Q: What is the target, and where does the binder sit on it?

A: It is a MerR family transcriptional regulator from Chitinophaga, possibly just one domain of it. The site is a largely hydrophobic surface formed by helices and a connecting loop.

Q: Here is the target sequence: MQTELIAISQYCSVHNIDSSFISALADEGLIAVTVVEGGSYIESEQLSDLEIYTRWHAEMGINTEGIDIIKYLLDKIKMMQRDMEQLEHKLQLYSGL

And here is the starting minibinder, 63 residues long: MSRAERLAEEEGDGNPLLQEVLAQVAEYWAAQAGVESDEEFDAFVKEPQFRKLVEWLKDYMKQ

How do they meet?

A: The binder's second and fourth helices lie against target side chains including Met60, Ile62, Ile70, Leu74 and Ile77. All structures and binding effects here are computed rather than measured. Each candidate is made from, and compared with, the best design so far, called the incumbent.

Q: What happens with methionine in place of the binder's Gln32?

A: Predicted binding is weaker, so the starting design stays. Gln32, on the second helix, only grazes target Glu65, and the mutant cannot be placed reliably. A polar side chain may suit this edge of the site better.

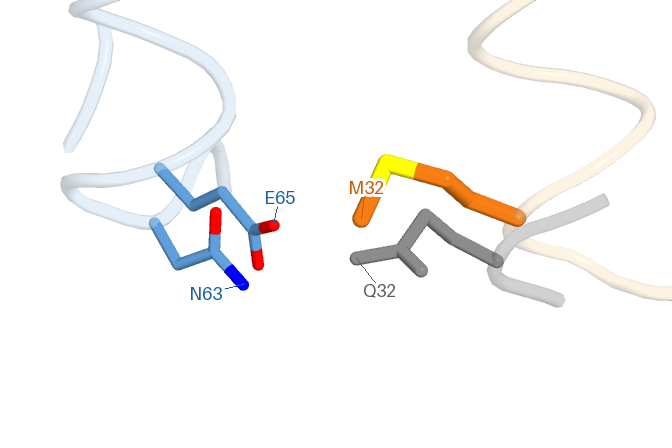
Methionine (orange) in place of Gln32 (gray), with target Asn63 and Glu65 in blue. Only one of the repeated predictions is pictured each time, with dashes for its possible hydrogen bonds; the text follows the consensus of the predictions, so the two can differ.

Q: And phenylalanine in place of Trp29?

A: This is expected to enhance affinity greatly, and the candidate becomes the incumbent. Both rings reach from the second helix to target Ile62, Gly66 and Ile70, so the contacts alone do not explain the gain. Perhaps the smaller ring fits more comfortably over the glycine, between the isoleucines.

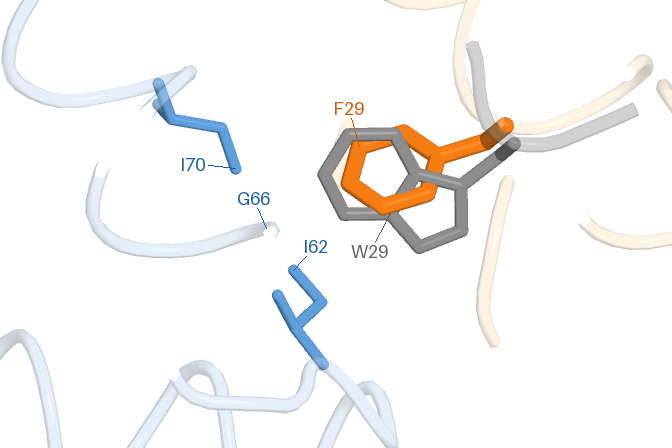
Phenylalanine in place of Trp29, with target Ile62, Gly66 and Ile70.

Q: What about alanine in place of Leu17, with phenylalanine in place of both Tyr28 and Leu57?

A: That candidate is a far poorer predicted binder and is set aside. In the incumbent, Leu17 rests on target Ile77 and Gln81, Tyr28 on Ile69, and Leu57 just brushes Ile70 and Leu74. The new arrangement is uncertain. Alanine removes hydrophobic surface, but no single mutation can be blamed.

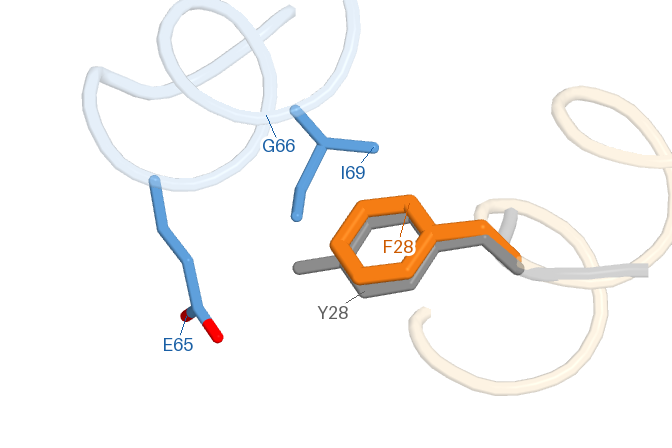
Phenylalanine in place of Tyr28, with target Glu65, Gly66 and Ile69.

Q: How does methionine in place of Gln24 fare?

A: It is predicted to destabilize the complex substantially, so glutamine stays. Either side chain lies against target Leu73 from the second helix, which leaves the loss unexplained. A hydrophobic neighbour evidently does not guarantee that a more hydrophobic residue helps.

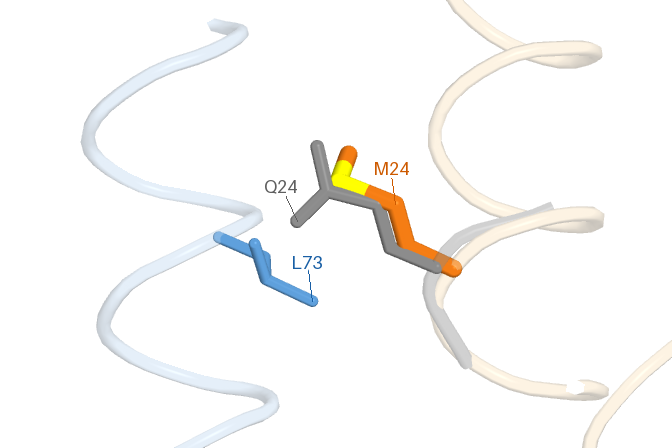
Methionine in place of Gln24, with target Leu73.

Q: And alanine in place of Gln49?

A: This mutation is expected to reduce affinity and is not kept. Position 49, on the binder's fourth helix, touches target Met60 before and after. Alanine may cover it less fully, and it has no polar group to offer the nearby backbone.

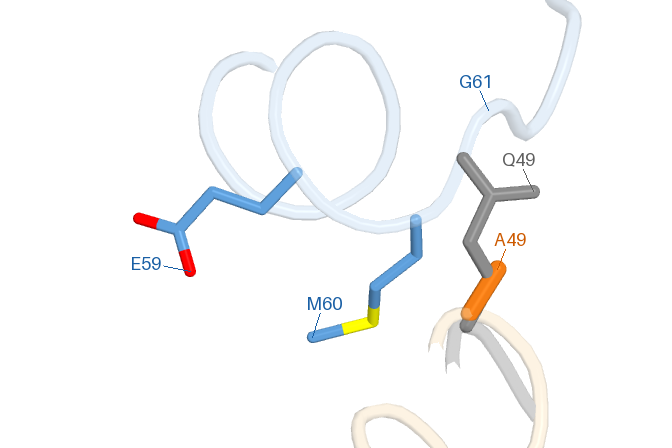
Alanine in place of Gln49, with target Glu59, Met60 and Gly61.

Q: Suppose there is tryptophan in place of both Leu17 and Tyr28, plus phenylalanine in place of Gln49?

A: Predicted binding is much weaker, and the incumbent stands. The original residues meet target Ile77 and Gln81, Ile69, and Met60 respectively, while the candidate has no dependable placement. Enlarging all three may crowd the interface, though their effects cannot be separated.

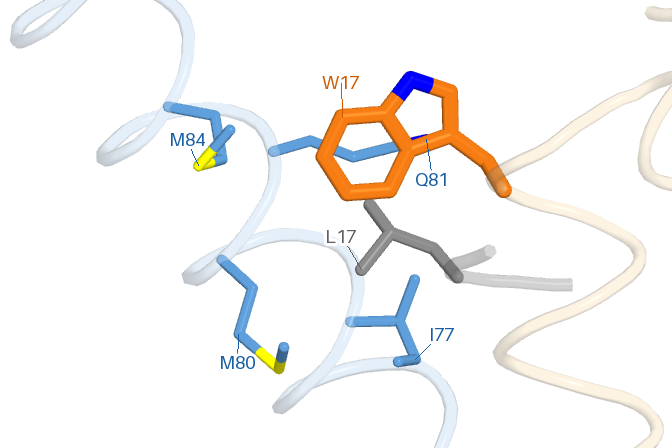
Tryptophan in place of Leu17, with target Ile77, Met80, Gln81 and Met84.

Q: What does lysine in place of Phe29 do?

A: The candidate is expected to be a much weaker binder, so phenylalanine remains. How it would dock is unclear, but the likely problem is exchanging a ring nestled against target Ile62, Gly66 and Ile70 for a charge that is costly to bury.

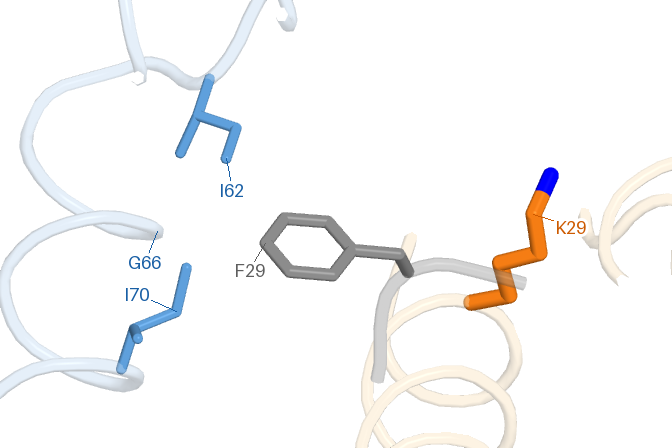
Lysine in place of Phe29, laid onto the incumbent's pose, with target Ile62, Gly66 and Ile70.

Q: And phenylalanine in place of Leu53?

A: It is predicted to destabilize the complex severely and is dropped. Leu53, on the fourth helix, sits among target Met60, Ile62 and Ile70. No trustworthy arrangement emerges with phenylalanine, whose rigid ring may be the wrong shape for that space.

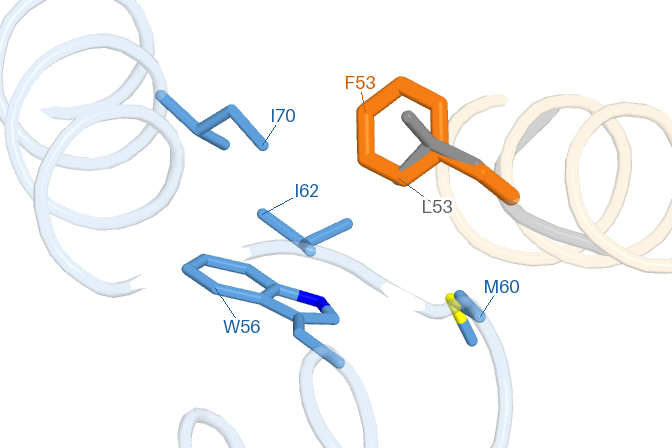
Phenylalanine in place of Leu53, with target Trp56, Met60, Ile62 and Ile70.

Q: What about isoleucine in place of Phe29?

A: This is a far poorer predicted binder, leaving the incumbent unchanged. Its contacts are uncertain, but a branched side chain probably cannot reproduce the ring's flat fit against target Ile62, Gly66 and Ile70. Hydrophobicity alone seems insufficient here.

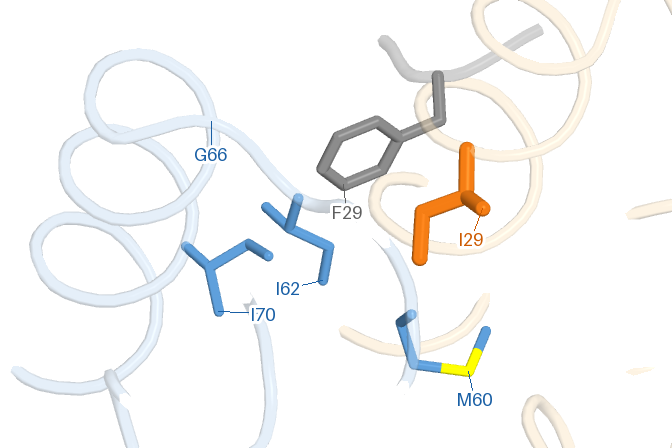
Isoleucine in place of Phe29, with target Met60, Ile62, Gly66 and Ile70.

Q: How does valine in place of Leu17 compare?

A: It is expected to reduce affinity sharply, so leucine stays. Leu17 extends from the second helix to target Ile77 and Gln81. The shorter valine may fail to reach them, though there is no reliable structure to confirm that.

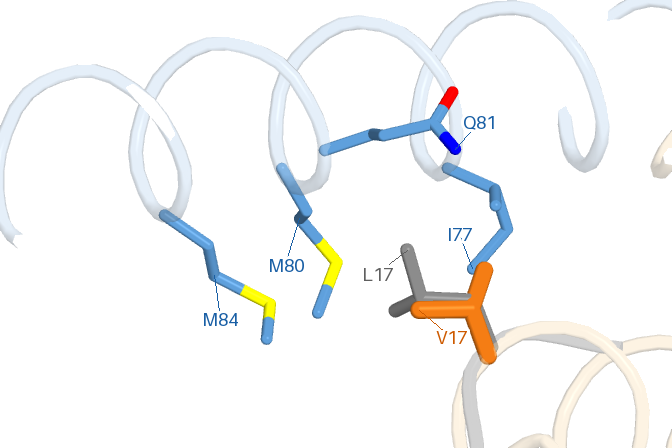
Valine in place of Leu17, laid onto the incumbent's pose, with target Ile77, Met80, Gln81 and Met84.

Q: What of phenylalanine in place of Gln24, histidine in place of Gln49 and phenylalanine in place of the binder's Trp56?

A: Predicted binding is far weaker, and none is kept. In the incumbent, Gln24 meets target Leu73 and Gln49 meets Met60, while the binder's Trp56 spans the target's Ile52, Trp56, Met60 and Leu74. A smaller ring might leave that broad patch underfilled, but the candidate's placement is unresolved and any of the mutations could contribute.

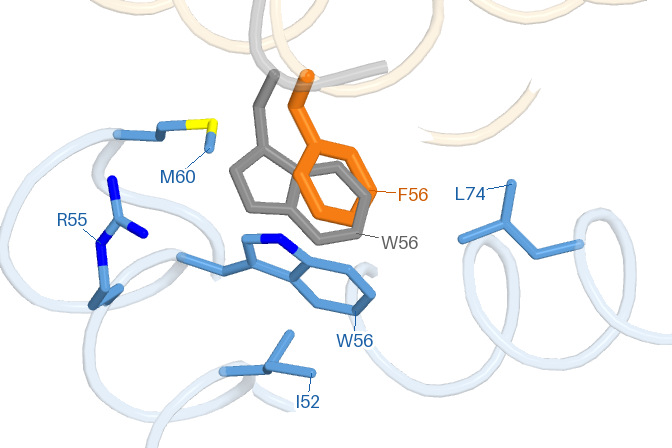
Phenylalanine in place of binder Trp56, with target Ile52, Arg55, Trp56, Met60 and Leu74.

Q: And isoleucine in place of Leu17?

A: This candidate is expected to be a much weaker binder and is discarded. Whether it keeps leucine's contacts with target Ile77 and Gln81 is unknown. Isoleucine matches leucine in size but, like valine, branches next to the backbone, suggesting that shape or helix preference matters here.

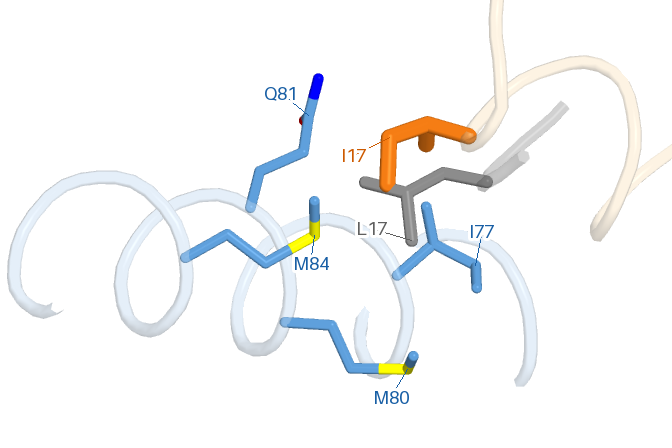
Isoleucine in place of Leu17, with target Ile77, Met80, Gln81 and Met84.

Q: What does phenylalanine in place of Tyr28 do alone?

A: It is predicted to stabilize the complex and joins Phe29 in the new incumbent. Tyrosine lies against target Ile69, whereas phenylalanine also meets Glu65 and Gly66. Losing the hydroxyl may let the ring settle closer. The earlier loss involving this mutation therefore probably stems from the accompanying changes at binder positions 17 or 57.

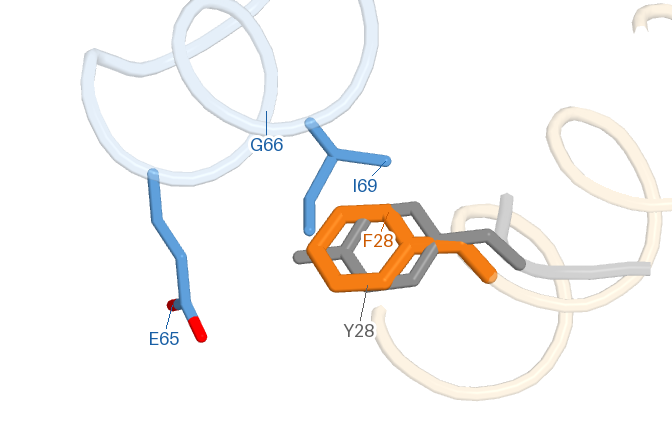
Phenylalanine in place of Tyr28, with target Glu65, Gly66 and Ile69.

Q: How about phenylalanine in place of Leu7, leucine in place of Val21 and asparagine in place of Gln49?

A: The result is a better predicted binder, and all three carry forward. On the second helix, Val21 touches only target Ile77, while the longer leucine adds Leu73 and Leu74. Asn49 stays against target Met60 and gains a hydrogen bond to its backbone. Position 7, on the first helix, has no lasting target contact either way.

Elsewhere, binder Leu17 now reaches target Met84, and binder Lys52 hydrogen bonds to the backbone of target Glu59. Fuller packing and new hydrogen bonds are both plausible reasons, but no mutation can be credited individually.

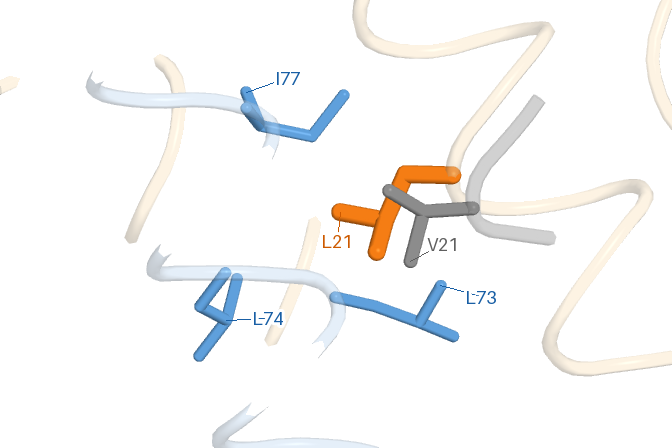
Leucine in place of Val21, with target Leu73, Leu74 and Ile77.

Q: And valine in place of Leu21, leucine in place of Phe29 and proline in place of Leu53?

A: Together they are expected to reduce affinity greatly, so the incumbent holds. The original residues cover the target's hydrophobic stretch from Met60 to Ile77, and no convincing complex emerges without them. Proline may disrupt the fourth helix while the smaller side chains weaken packing, but each one's share is unknown.

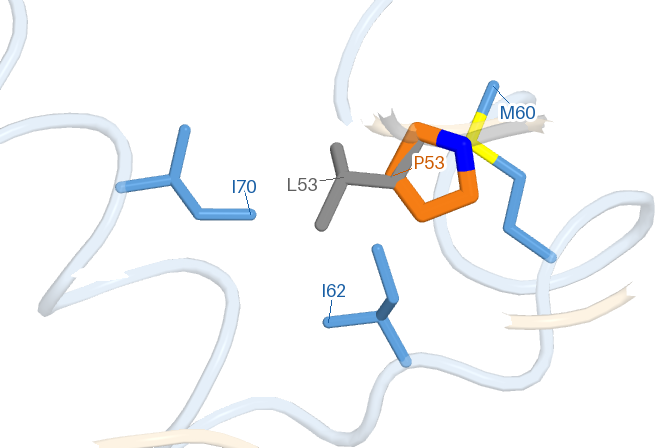
Proline in place of Leu53, laid onto the incumbent's pose, with target Met60, Ile62 and Ile70.

Q: What happens with tryptophan in place of Leu53?

A: Predicted binding is much weaker, and leucine is retained. Tryptophan gives up target Met60, Ile62 and Ile70 to lie against the target's Trp56. Other binder residues change partners too: Phe28 loses Glu65, Phe29 trades Gly66 for Met60, Gln32 meets Ile62, and Asn49 stops packing against Met60 while gaining a hydrogen bond to the Glu59 backbone. As with phenylalanine, the ring seems too bulky for leucine's space.

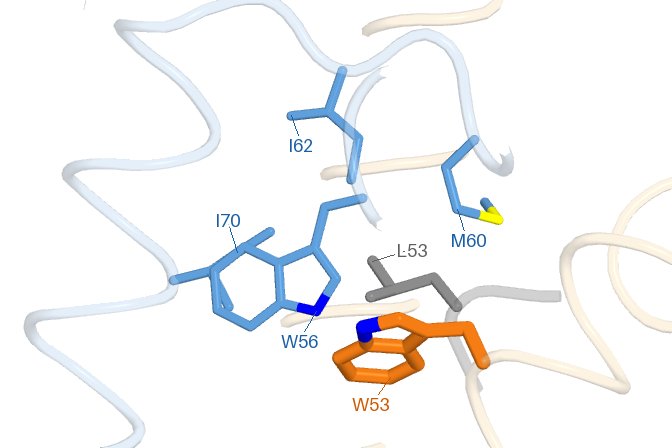
Tryptophan in place of Leu53, with target Trp56, Met60, Ile62 and Ile70.

Q: What about aspartate in place of Asn15, phenylalanine in place of Leu21 and proline in place of Gln32?

A: This combination is predicted to destabilize the complex considerably and is not adopted. Position 15, in a binder loop, makes no consistent target contact in either form, and Phe21 keeps leucine's partners. Pro32 loses the hydrogen bond that the incumbent's Gln32 makes to target Asn63, and binder Phe28 loses target Glu65. Proline may distort the second helix, although its effect is not isolated.

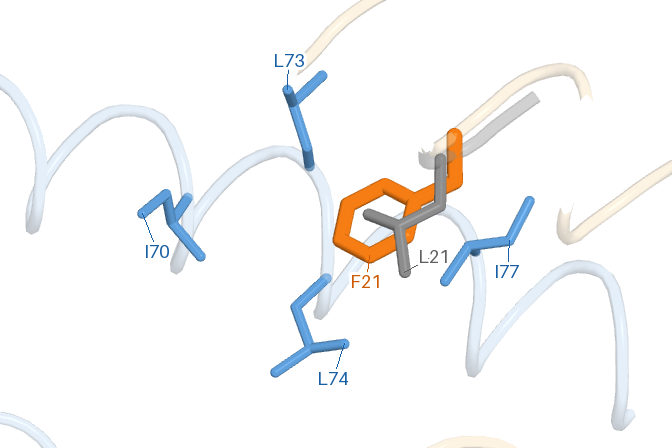
Phenylalanine in place of Leu21, with target Ile70, Leu73, Leu74 and Ile77.

Q: And alanine in place of Leu17, isoleucine in place of Phe29 and valine in place of Leu53?

A: That is a far poorer predicted binder, so the incumbent remains. Leu17 covers target Ile77, Met80, Gln81 and Met84, while Phe29 and Leu53 share Ile62 and Ile70. The replacements cannot be located with confidence, but all are smaller and may leave gaps. Isoleucine at position 29 is already very unfavorable alone, so this says little about the other two.

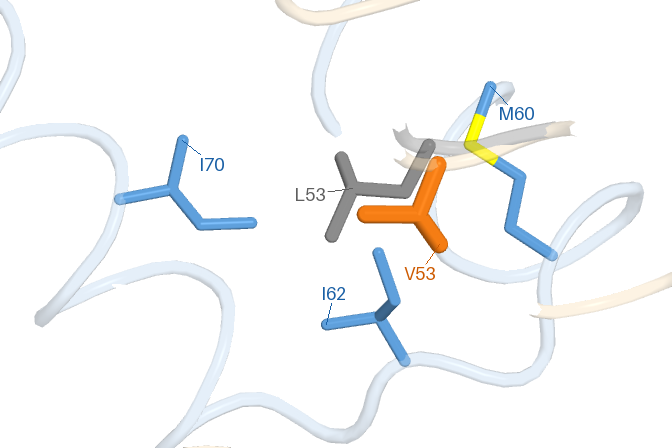
Valine in place of Leu53, laid onto the incumbent's pose, with target Met60, Ile62 and Ile70.

Q: Which design comes out best overall?

A: The one carrying Phe7, Leu21, Phe28, Phe29 and Asn49. It is expected to be a much stronger binder than the start, and its interface is modelled with confidence.

Its sequence is: MSRAERFAEEEGDGNPLLQELLAQVAEFFAAQAGVESDEEFDAFVKEPNFRKLVEWLKDYMKQ

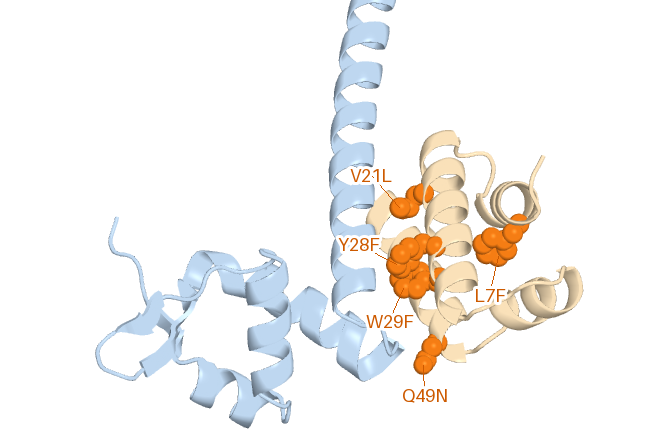
The final complex, with the target pale blue, the binder pale orange and side chains that differ from the start as orange spheres.

Q: So what does this target want from a binder?

A: The predictions favor closely fitted hydrophobic side chains on two helices. At the centre, that means phenylalanine at binder position 29 and leucine at 53, around target Ile62 and Ile70, with phenylalanine at 28 against Ile69. Leucines at 17 and 21 follow the target helix from Leu73 to Met84. Binder Trp56 covers a broad hydrophobic patch, Tyr60 meets target Leu74 and hydrogen bonds to Lys78, and Met61 touches Ile77, though none of these three is varied alone.

Around the edge, the favored design has polar residues: Gln24 beside target Leu73, Gln32 hydrogen bonding to Asn63, and Asn49 and Lys52 hydrogen bonding to the backbone of Met60 and Glu59.

The predictions disfavor valine or isoleucine at binder position 17, lysine, isoleucine or tryptophan at 29, aromatic rings at 53, methionine at 24 or 32, and alanine at 49. Proline in the contact helices also looks risky, although it appears only alongside other mutations. Throughout, matching the target's shape seems to matter more than adding bulk or hydrophobicity.